Mutating a minibinder against the molybdopterin synthase catalytic subunit

A phenylalanine juts from a helix beside a valine-rich strand, marking the binding site on the target, the molybdopterin synthase catalytic subunit from Spiribacter. The binder is a 75-residue miniprotein. Every structure and every verdict on binding here comes from computation, not measurement.

Target sequence: MTERVDAAAIDLDQLFDDTASADAGAVVVFGGTVRRHHAGQSVTDIEYSAYAPLAERALATVESEALSRFDIISCAIRHRTGRLAVGELSVVVVVRAAHRAEAFDAARFAIDRLKATAPVWKRETYADGSQVYQQGETLPGAGESVE

Starting binder: SAREELEALKREAPSLNIPVFDGPSETQYEAEIALPNDDGYDPEAFRRFRRYVKRLFAVVRRVPQEELAEDLASQ

The two are predicted to dock like this:
Amino acid sequence: MTERVDAAAIDLDQLFDDTASADAGAVVVFGGTVRRHHAGQSVTDIEYSAYAPLAERALATVESEALSRFDIISCAIRHRTGRLAVGELSVVVVVRAAHRAEAFDAARFAIDRLKATAPVWKRETYADGSQVYQQGETLPGAGESVE
Amino acid sequence: SAREELEALKREAPSLNIPVFDGPSETQYEAEIALPNDDGYDPEAFRRFRRYVKRLFAVVRRVPQEELAEDLASQ
């Protein structure tokens, strides 16, 4: 019953409830949504694909790394797979901490790390029905976007 | 429009003590939203924060949908 990588819409209320702590005065939320790509064509949807067991483990590793490197209470990452319309929420990171400085630092670490290491691929569908796979600076396979 | 609502919502954030930072991305709208309460847990501040985050992403969802529809209608 894994929730880090899932085709279902990200439930922000559940995520806030799952990370709740009376010790955490500071909260940072990073959210990424599907944008319309503008390279001369209108994008109508994006499909995220992943090998779920590997992607789940990569995200759990990022959460564990954040907890070990920063004085924070929790770090929770959720990423959608499957077909998303433009505007839909594809990824969320929530960090809870006693103090804002650690929360900001940990959230930015988690975002950068998950973009660099999570094995999630993106396929864009354009208004004319054509499709393009994205590599490089979009969430590519592990280790290839470290530039 | 949803774009106008987004800009109004971002202008509201400082008065609620909720900083919002946009990240540029060709394929993703990215936002970082914080409740920087160093004085300890404040349940009312957290309730306002939850409500604001949900409002923000509800509006953010509509922006590219309205802009795509506008582009297609102009062809």

That phenylalanine is the target's Phe16. The binder's second strand pairs with the target strand running from Val27 to Thr33, while its second helix lies across Phe16 and reaches toward the target's Arg36. Each round mutates the binder and compares it with the baseline, the best design so far.

Round 1. With Glu26Arg and Arg61Asp, the binder is predicted to bind far less tightly. Loop residue 26, which only grazed the target's His37, now hydrogen-bonds through its backbone to Arg35 but brings positive charge near the target's Lys115. On the second helix, Asp61 trades a salt bridge with the target's Glu88 for a hydrogen bond to its backbone. Both charge reversals look unfavorable, though their effects cannot be separated. Neither is kept.

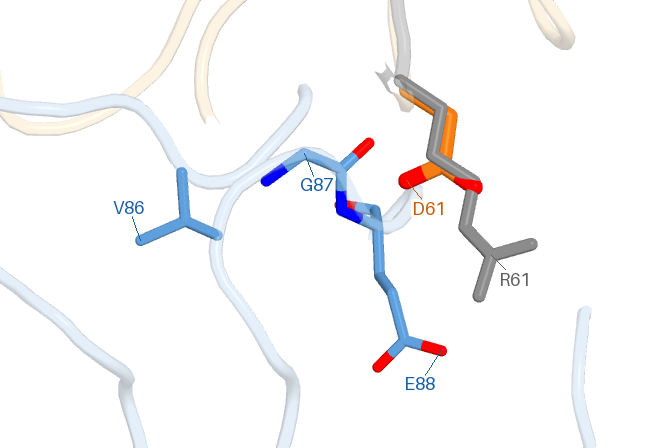
Arg61Asp near the target's Val86, Gly87 and Glu88, with the old side chain in gray, the new one in orange and target residues in blue. The close-ups each come from a single predicted structure, whose polar contacts are dashed; the discussion ignores those that don't recur across predictions.

Round 2. Predicted affinity following Glu32Trp decreases relative to the baseline. On the pairing strand, Glu32 lies against the target's Val28 and Phe104 and forms a salt bridge with Arg108. With tryptophan the binder adopts a different pose, and the residue meets the target's Thr117, Ala118 and Pro119 instead. The indole may be too bulky for the original site. Glu32 stays.

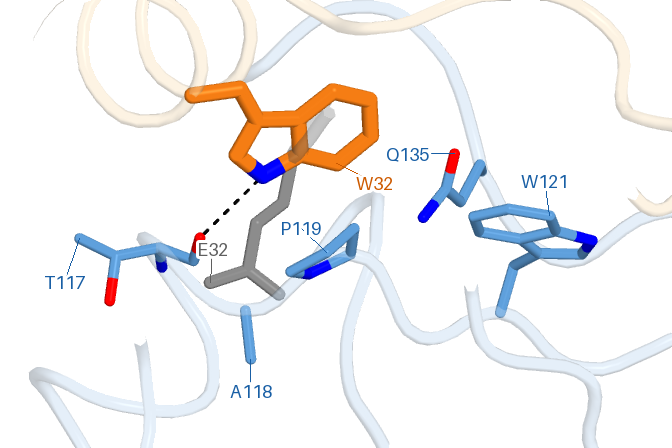
Glu32Trp, with the old binder laid onto the new pose, near the target's Thr117, Ala118 and Pro119.

Round 3. Tyr41Ser makes predicted binding much weaker. In the loop after the binder's pairing strand, the tyrosine ring covers the target's Ala22 and Ala24, whereas serine finds no lasting partner. The binder's nearby Asn37 and Asp38 also lose contacts, with the target's Gly25 and the Arg100 backbone respectively, suggesting that the ring steadies the whole loop. The mutation is dropped.

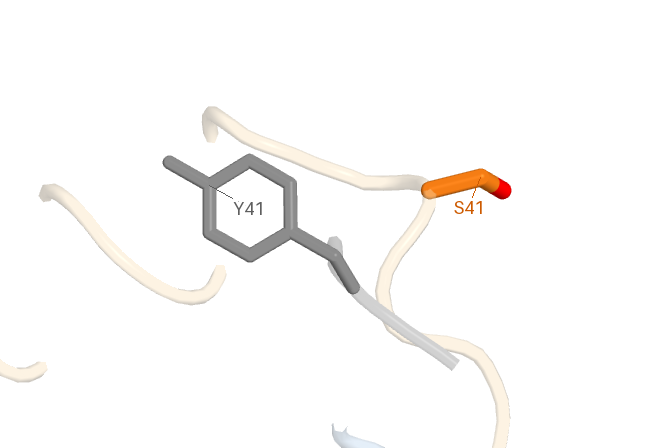
Tyr41Ser, with the old binder laid onto the new pose and no target residue close enough to draw.

Round 4. The next mutation is Glu30Tyr, which hurts predicted binding. Strand residue Glu30 rests on the target's Phe30 and forms a salt bridge with Lys115. Tyrosine reaches more of the target, adding Gly32 and Ile111, but offers Lys115 only a neutral hydrogen bond. The added surface apparently does not make up for the lost charge pair, and the baseline stands.

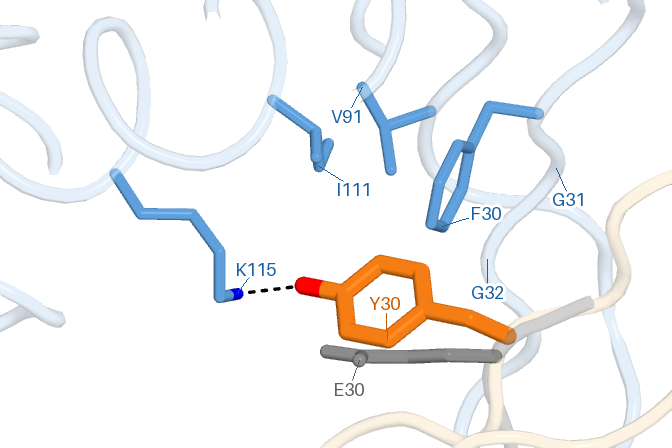
Glu30Tyr among the target's Phe30, Gly32, Ile111 and Lys115.

Round 5. With Glu30Asp and Val60Leu, the modelled binder holds the target more tightly. The shorter Asp30 retains the contact with the target's Phe30 and the salt bridge to Lys115, and adds a hydrogen bond to the Thr33 backbone. On the helix, Val60 touched the target's Thr33, while Leu60 only brushes Gly87. The aspartate offers the readier explanation, but neither mutation is tested alone. Both enter the baseline.

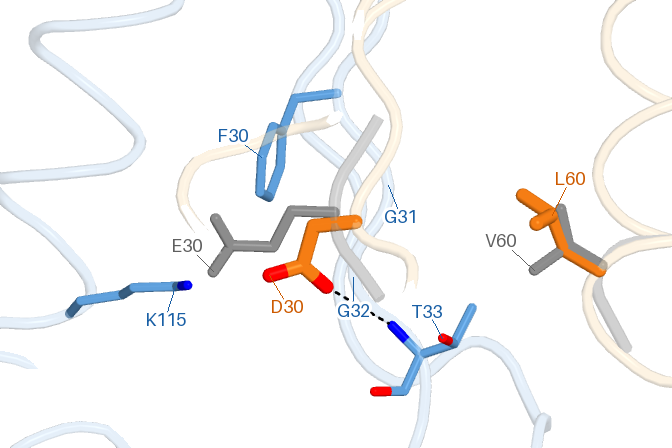
Glu30Asp and Val60Leu, shown with the target's Phe30, Thr33 and Lys115.

Round 6. Following Lys54Thr, computed affinity falls below the baseline. Lys54 extends from the second helix to lie along the target's Leu12 and Asp13, forming a salt bridge with the latter. Threonine is short and neutral and scarcely reaches Asp13, so the loss of both reach and charge probably accounts for the decline. Lysine is retained.

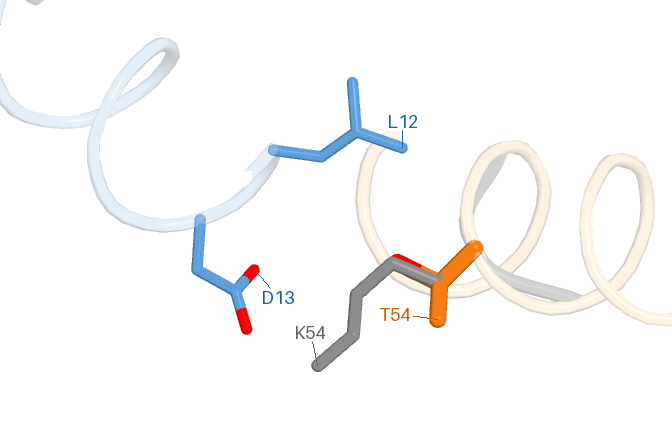
Lys54Thr beside the target's Leu12 and Asp13.

Round 7. Glu32Met with Pro64Ala leaves predicted binding about the same. Met32 gives up the salt bridge to the target's Arg108 but keeps Val28 and Phe104 and adds Phe30, a nonpolar setting that suits it. On the helix, Pro64 touched the target's Arg36, Val86 and Gly87, and alanine keeps only Val86. The mutations may offset each other or may both matter little. Neither is carried forward.

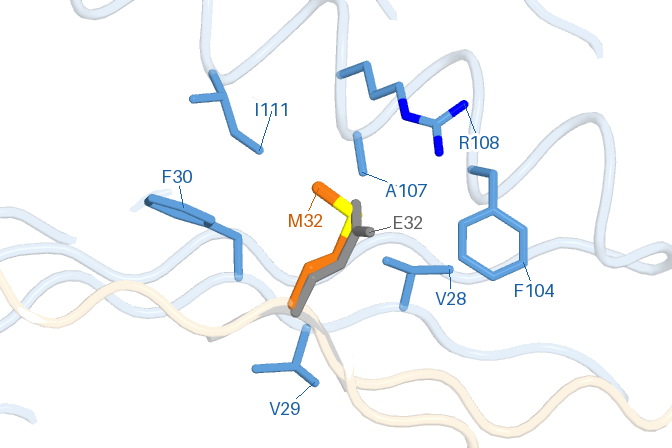
Glu32Met near the target's Val28, Phe30, Phe104 and Arg108.

Round 8. The next mutation is Ala31His, which helps predicted binding. This strand position keeps its backbone pairing with the target's Gly31, and the imidazole now rests against the target's Thr33 and hydrogen-bonds to it. Glycine's lack of a side chain plausibly leaves room for a ring to reach the threonine. Although the binder's Tyr29 loses a backbone hydrogen bond to Thr33, the net result is favorable, and His31 joins the baseline.

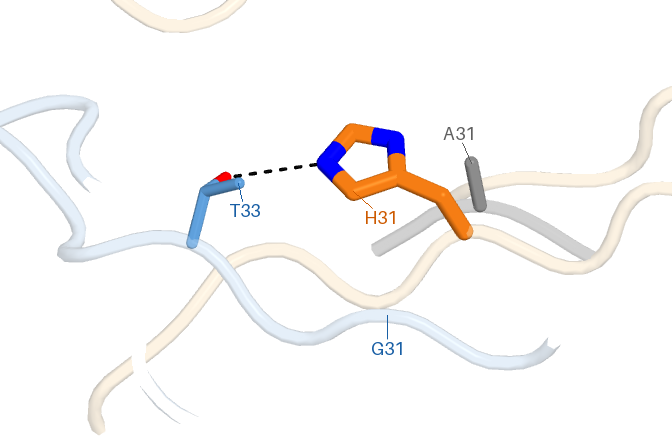
Ala31His beside the target's Gly31 and Thr33.

Round 9. With Asp71Glu, the binder is expected to bind far less tightly. Near the end of the second helix, Asp71 forms a salt bridge with the target's Arg36, while glutamate in this design makes no consistent contact. Distant contacts also go, including the binder's Phe21 with the target's Phe104. The contacts do not show why one extra methylene should have such wide effects. The baseline is unchanged.

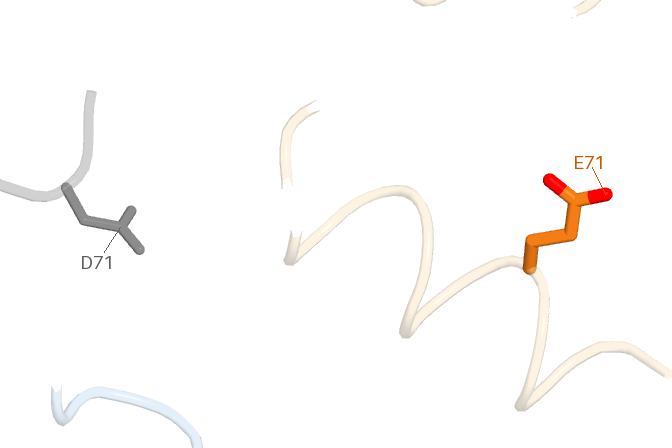
Asp71Glu, with the old binder laid onto the new pose and no target residue near enough to draw.

Round 10. Predicted affinity following Phe49Arg drops sharply against the baseline. From the second helix, Phe49 sits in the hydrophobic patch formed by the target's Phe16, Val27 and Val29. Arginine holds none of these contacts, and the binder's Ser25, Gln28 and Glu32 lose contacts too. A charged group is probably a poor substitute for a ring on so nonpolar a surface. Phe49 stays.

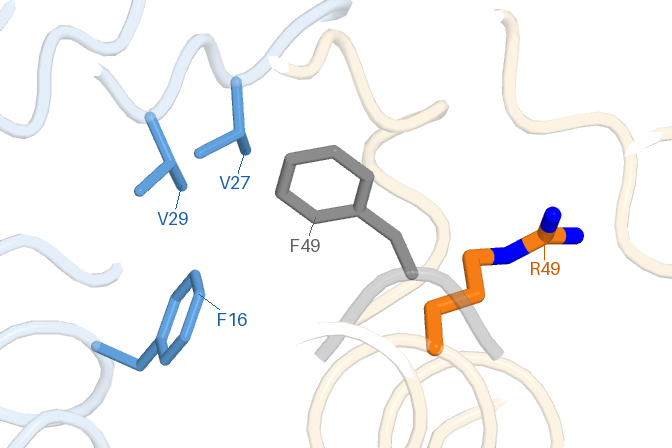
Phe49Arg at the target's Phe16, Val27 and Val29.

Round 11. His31Ala with Glu32Thr makes predicted binding weaker. Alanine preserves the backbone pairing with the target's Gly31 but forfeits the side-chain contacts with Thr33. Thr32 loses the salt bridge to the target's Arg108 and only skims Val28, Val29, Phe30 and Phe104. Undoing the gain from round 8 could explain the decline by itself, so this says little about threonine. The pair is discarded.

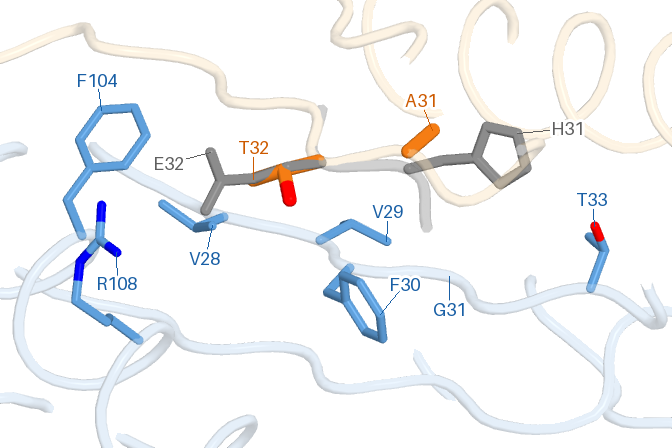
Glu32Thr and His31Ala, shown with the target's Val28, Gly31, Thr33, Phe104 and Arg108.

Round 12. The next mutation is Phe49Ile, which hurts predicted binding badly. Isoleucine still touches the target's Phe16 and Val27 but misses Val29. Its neighbors rearrange, with the binder's Phe46 leaving the target's Phe16 and picking up Ala24 and Gly25. Taken with round 10, this suggests that the position needs the size and flat shape of the ring as well as its hydrophobicity. The mutation is dropped.

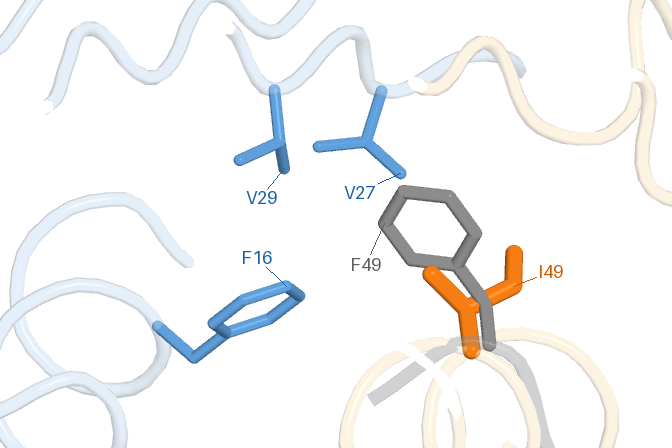
Phe49Ile at the target's Phe16, Val27 and Val29.

Round 13. With Phe46Ile and Glu67Ile, both on the second helix, the modelled binder holds the target far less tightly. Phe46 spans the target's Phe16, Val27 and Arg96, whereas isoleucine makes only glancing contact with Ala24, Gly25 and Arg96. Ile67 lies against the target's Arg36, which glutamate only grazed. Losing a ring from the hydrophobic patch is the likelier cause, though it is not isolated. Neither mutation is kept.

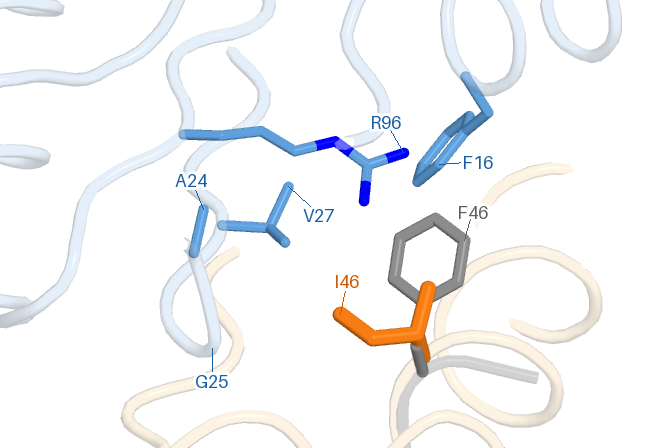
Phe46Ile near the target's Phe16, Ala24, Gly25, Val27 and Arg96.

Round 14. Following Glu32Thr and Asp71Glu, computed affinity rises above the baseline. Thr32 again gives up the target's Arg108 and only skims the nearby nonpolar residues. This time Glu71 forms the salt bridge with the target's Arg36 and adds a hydrogen bond to Ser42. Only Thr32 distinguishes this design from that of round 9, so the effect of Glu71 appears to depend on this distant position. Threonine's preference for strands might help, but the contacts do not explain the coupling. Both mutations enter the baseline.

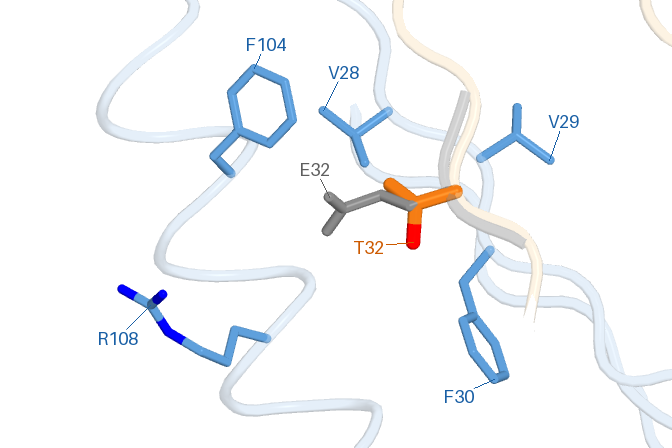
Glu32Thr near the target's Val28, Val29, Phe30, Phe104 and Arg108.

Round 15. Gln28Met makes predicted binding essentially no different. In the loop leading into the binder's pairing strand, glutamine touches the target's Gly32. Methionine keeps that contact and extends to Phe30, Val91 and Lys115. As in round 4, covering more of this area brings no predicted gain, and the baseline keeps Gln28.

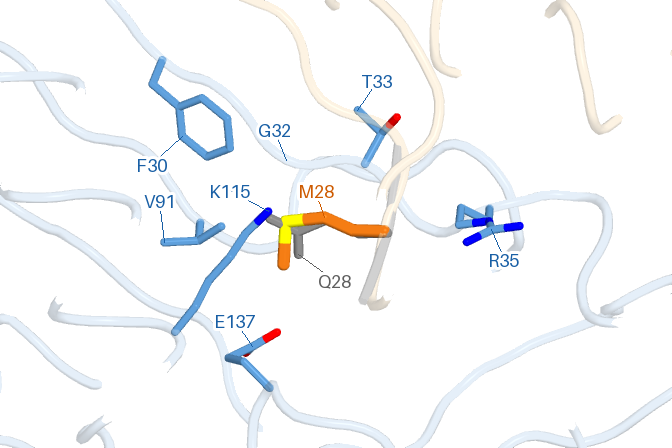
Gln28Met among the target's Phe30, Gly32, Val91 and Lys115.

Round 16. The next mutation is Leu35Met, which greatly weakens predicted binding. At the end of the binder's pairing strand, both residues make backbone hydrogen bonds with the target's Val27 and lie against it. Elsewhere, the binder's Asn37 loses its backbone pairing with the target's Ala26, and Ser25 loses its hydrogen bond to Lys115. Branched leucine may brace the strand better than flexible methionine, but the local contacts do not account for so large a drop. Leu35 stays.

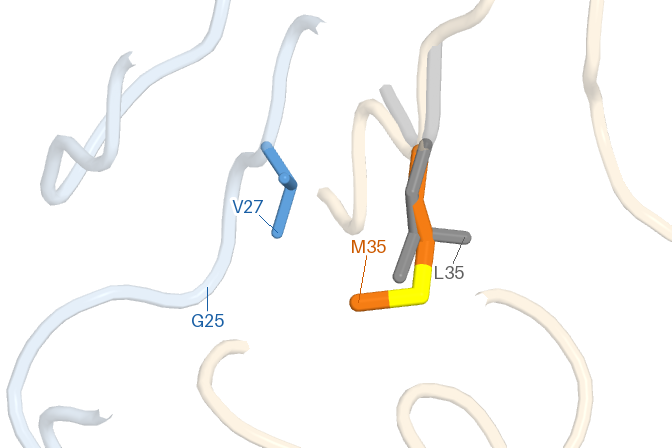
Leu35Met beside the target's Gly25 and Val27.

Round 17. With Asn37Val and Phe57Arg, the binder is predicted to bind far less tightly, and its placement on the target becomes unreliable. In the baseline, loop residue Asn37 pairs with the backbone of the target's Ala26, and helix residue Phe57 covers the target's Gly31, Thr33 and Leu89. A charge in place of that ring could be disruptive, as could a branched valine in the loop, but the blame cannot be assigned. Both are dropped.

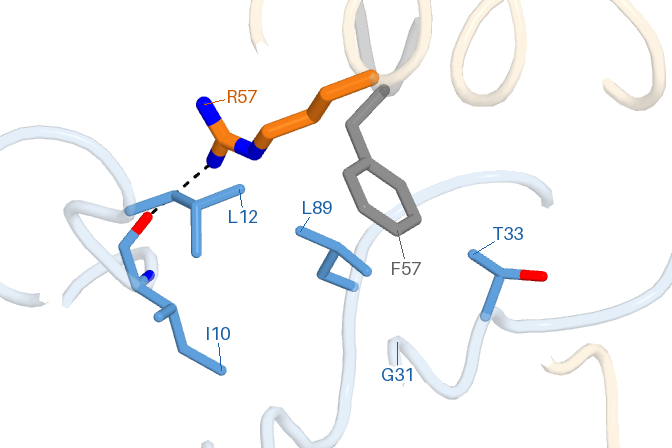
Phe57Arg near the target's Leu12, Gly31, Thr33 and Leu89.

The best design is the one from round 14, carrying Glu30Asp, Ala31His, Glu32Thr, Val60Leu and Asp71Glu. It is predicted to bind far more tightly than the starting binder, and its interface is modelled with confidence.

Final binder: SAREELEALKREAPSLNIPVFDGPSETQYDHTIALPNDDGYDPEAFRRFRRYVKRLFAVLRRVPQEELAEELASQ

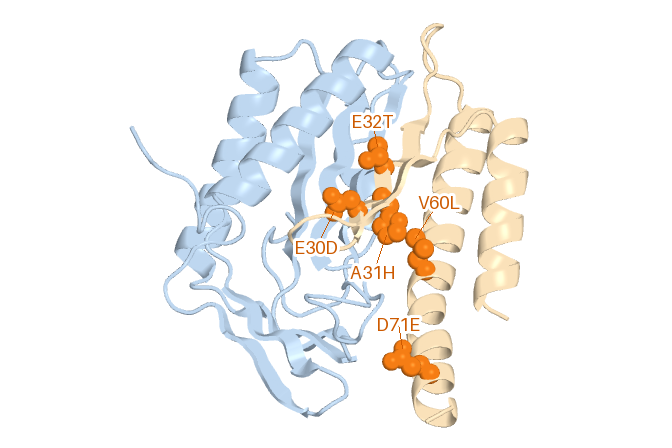
The whole final complex, with the target in pale blue, the binder in pale orange and the side chains that differ from the start as orange spheres.

Against this target, the predictions favor a binder strand paired along the target's Val27 to Thr33, backed by aromatic side chains. The binder's Phe49 fills the patch around the target's Phe16, Val27 and Val29, and Tyr41 covers the target's Ala22 and Ala24. The binder's Phe46 and Phe57 also look worth keeping, although each is changed only alongside another mutation.

Along the binder's strand, the predictions favor an acid at 30 facing the target's Lys115, histidine at 31 reaching the target's Thr33, and leucine at 35. Position 32 can do without its salt bridge, and threonine is favored there together with Glu71. On the binder's helix, they favor complementary charges: Lys54 for the target's Asp13, an acid at 71 for its Arg36 and, less certainly, Arg61 for its Glu88.

The predictions argue against shrinking or charging the aromatic anchors, placing bulky rings at binder positions 30 and 32, and putting like charges opposite each other. Extra contact does not guarantee a predicted gain, and even conservative mutations such as Leu35Met or Asp71Glu need checking in the design that will carry them.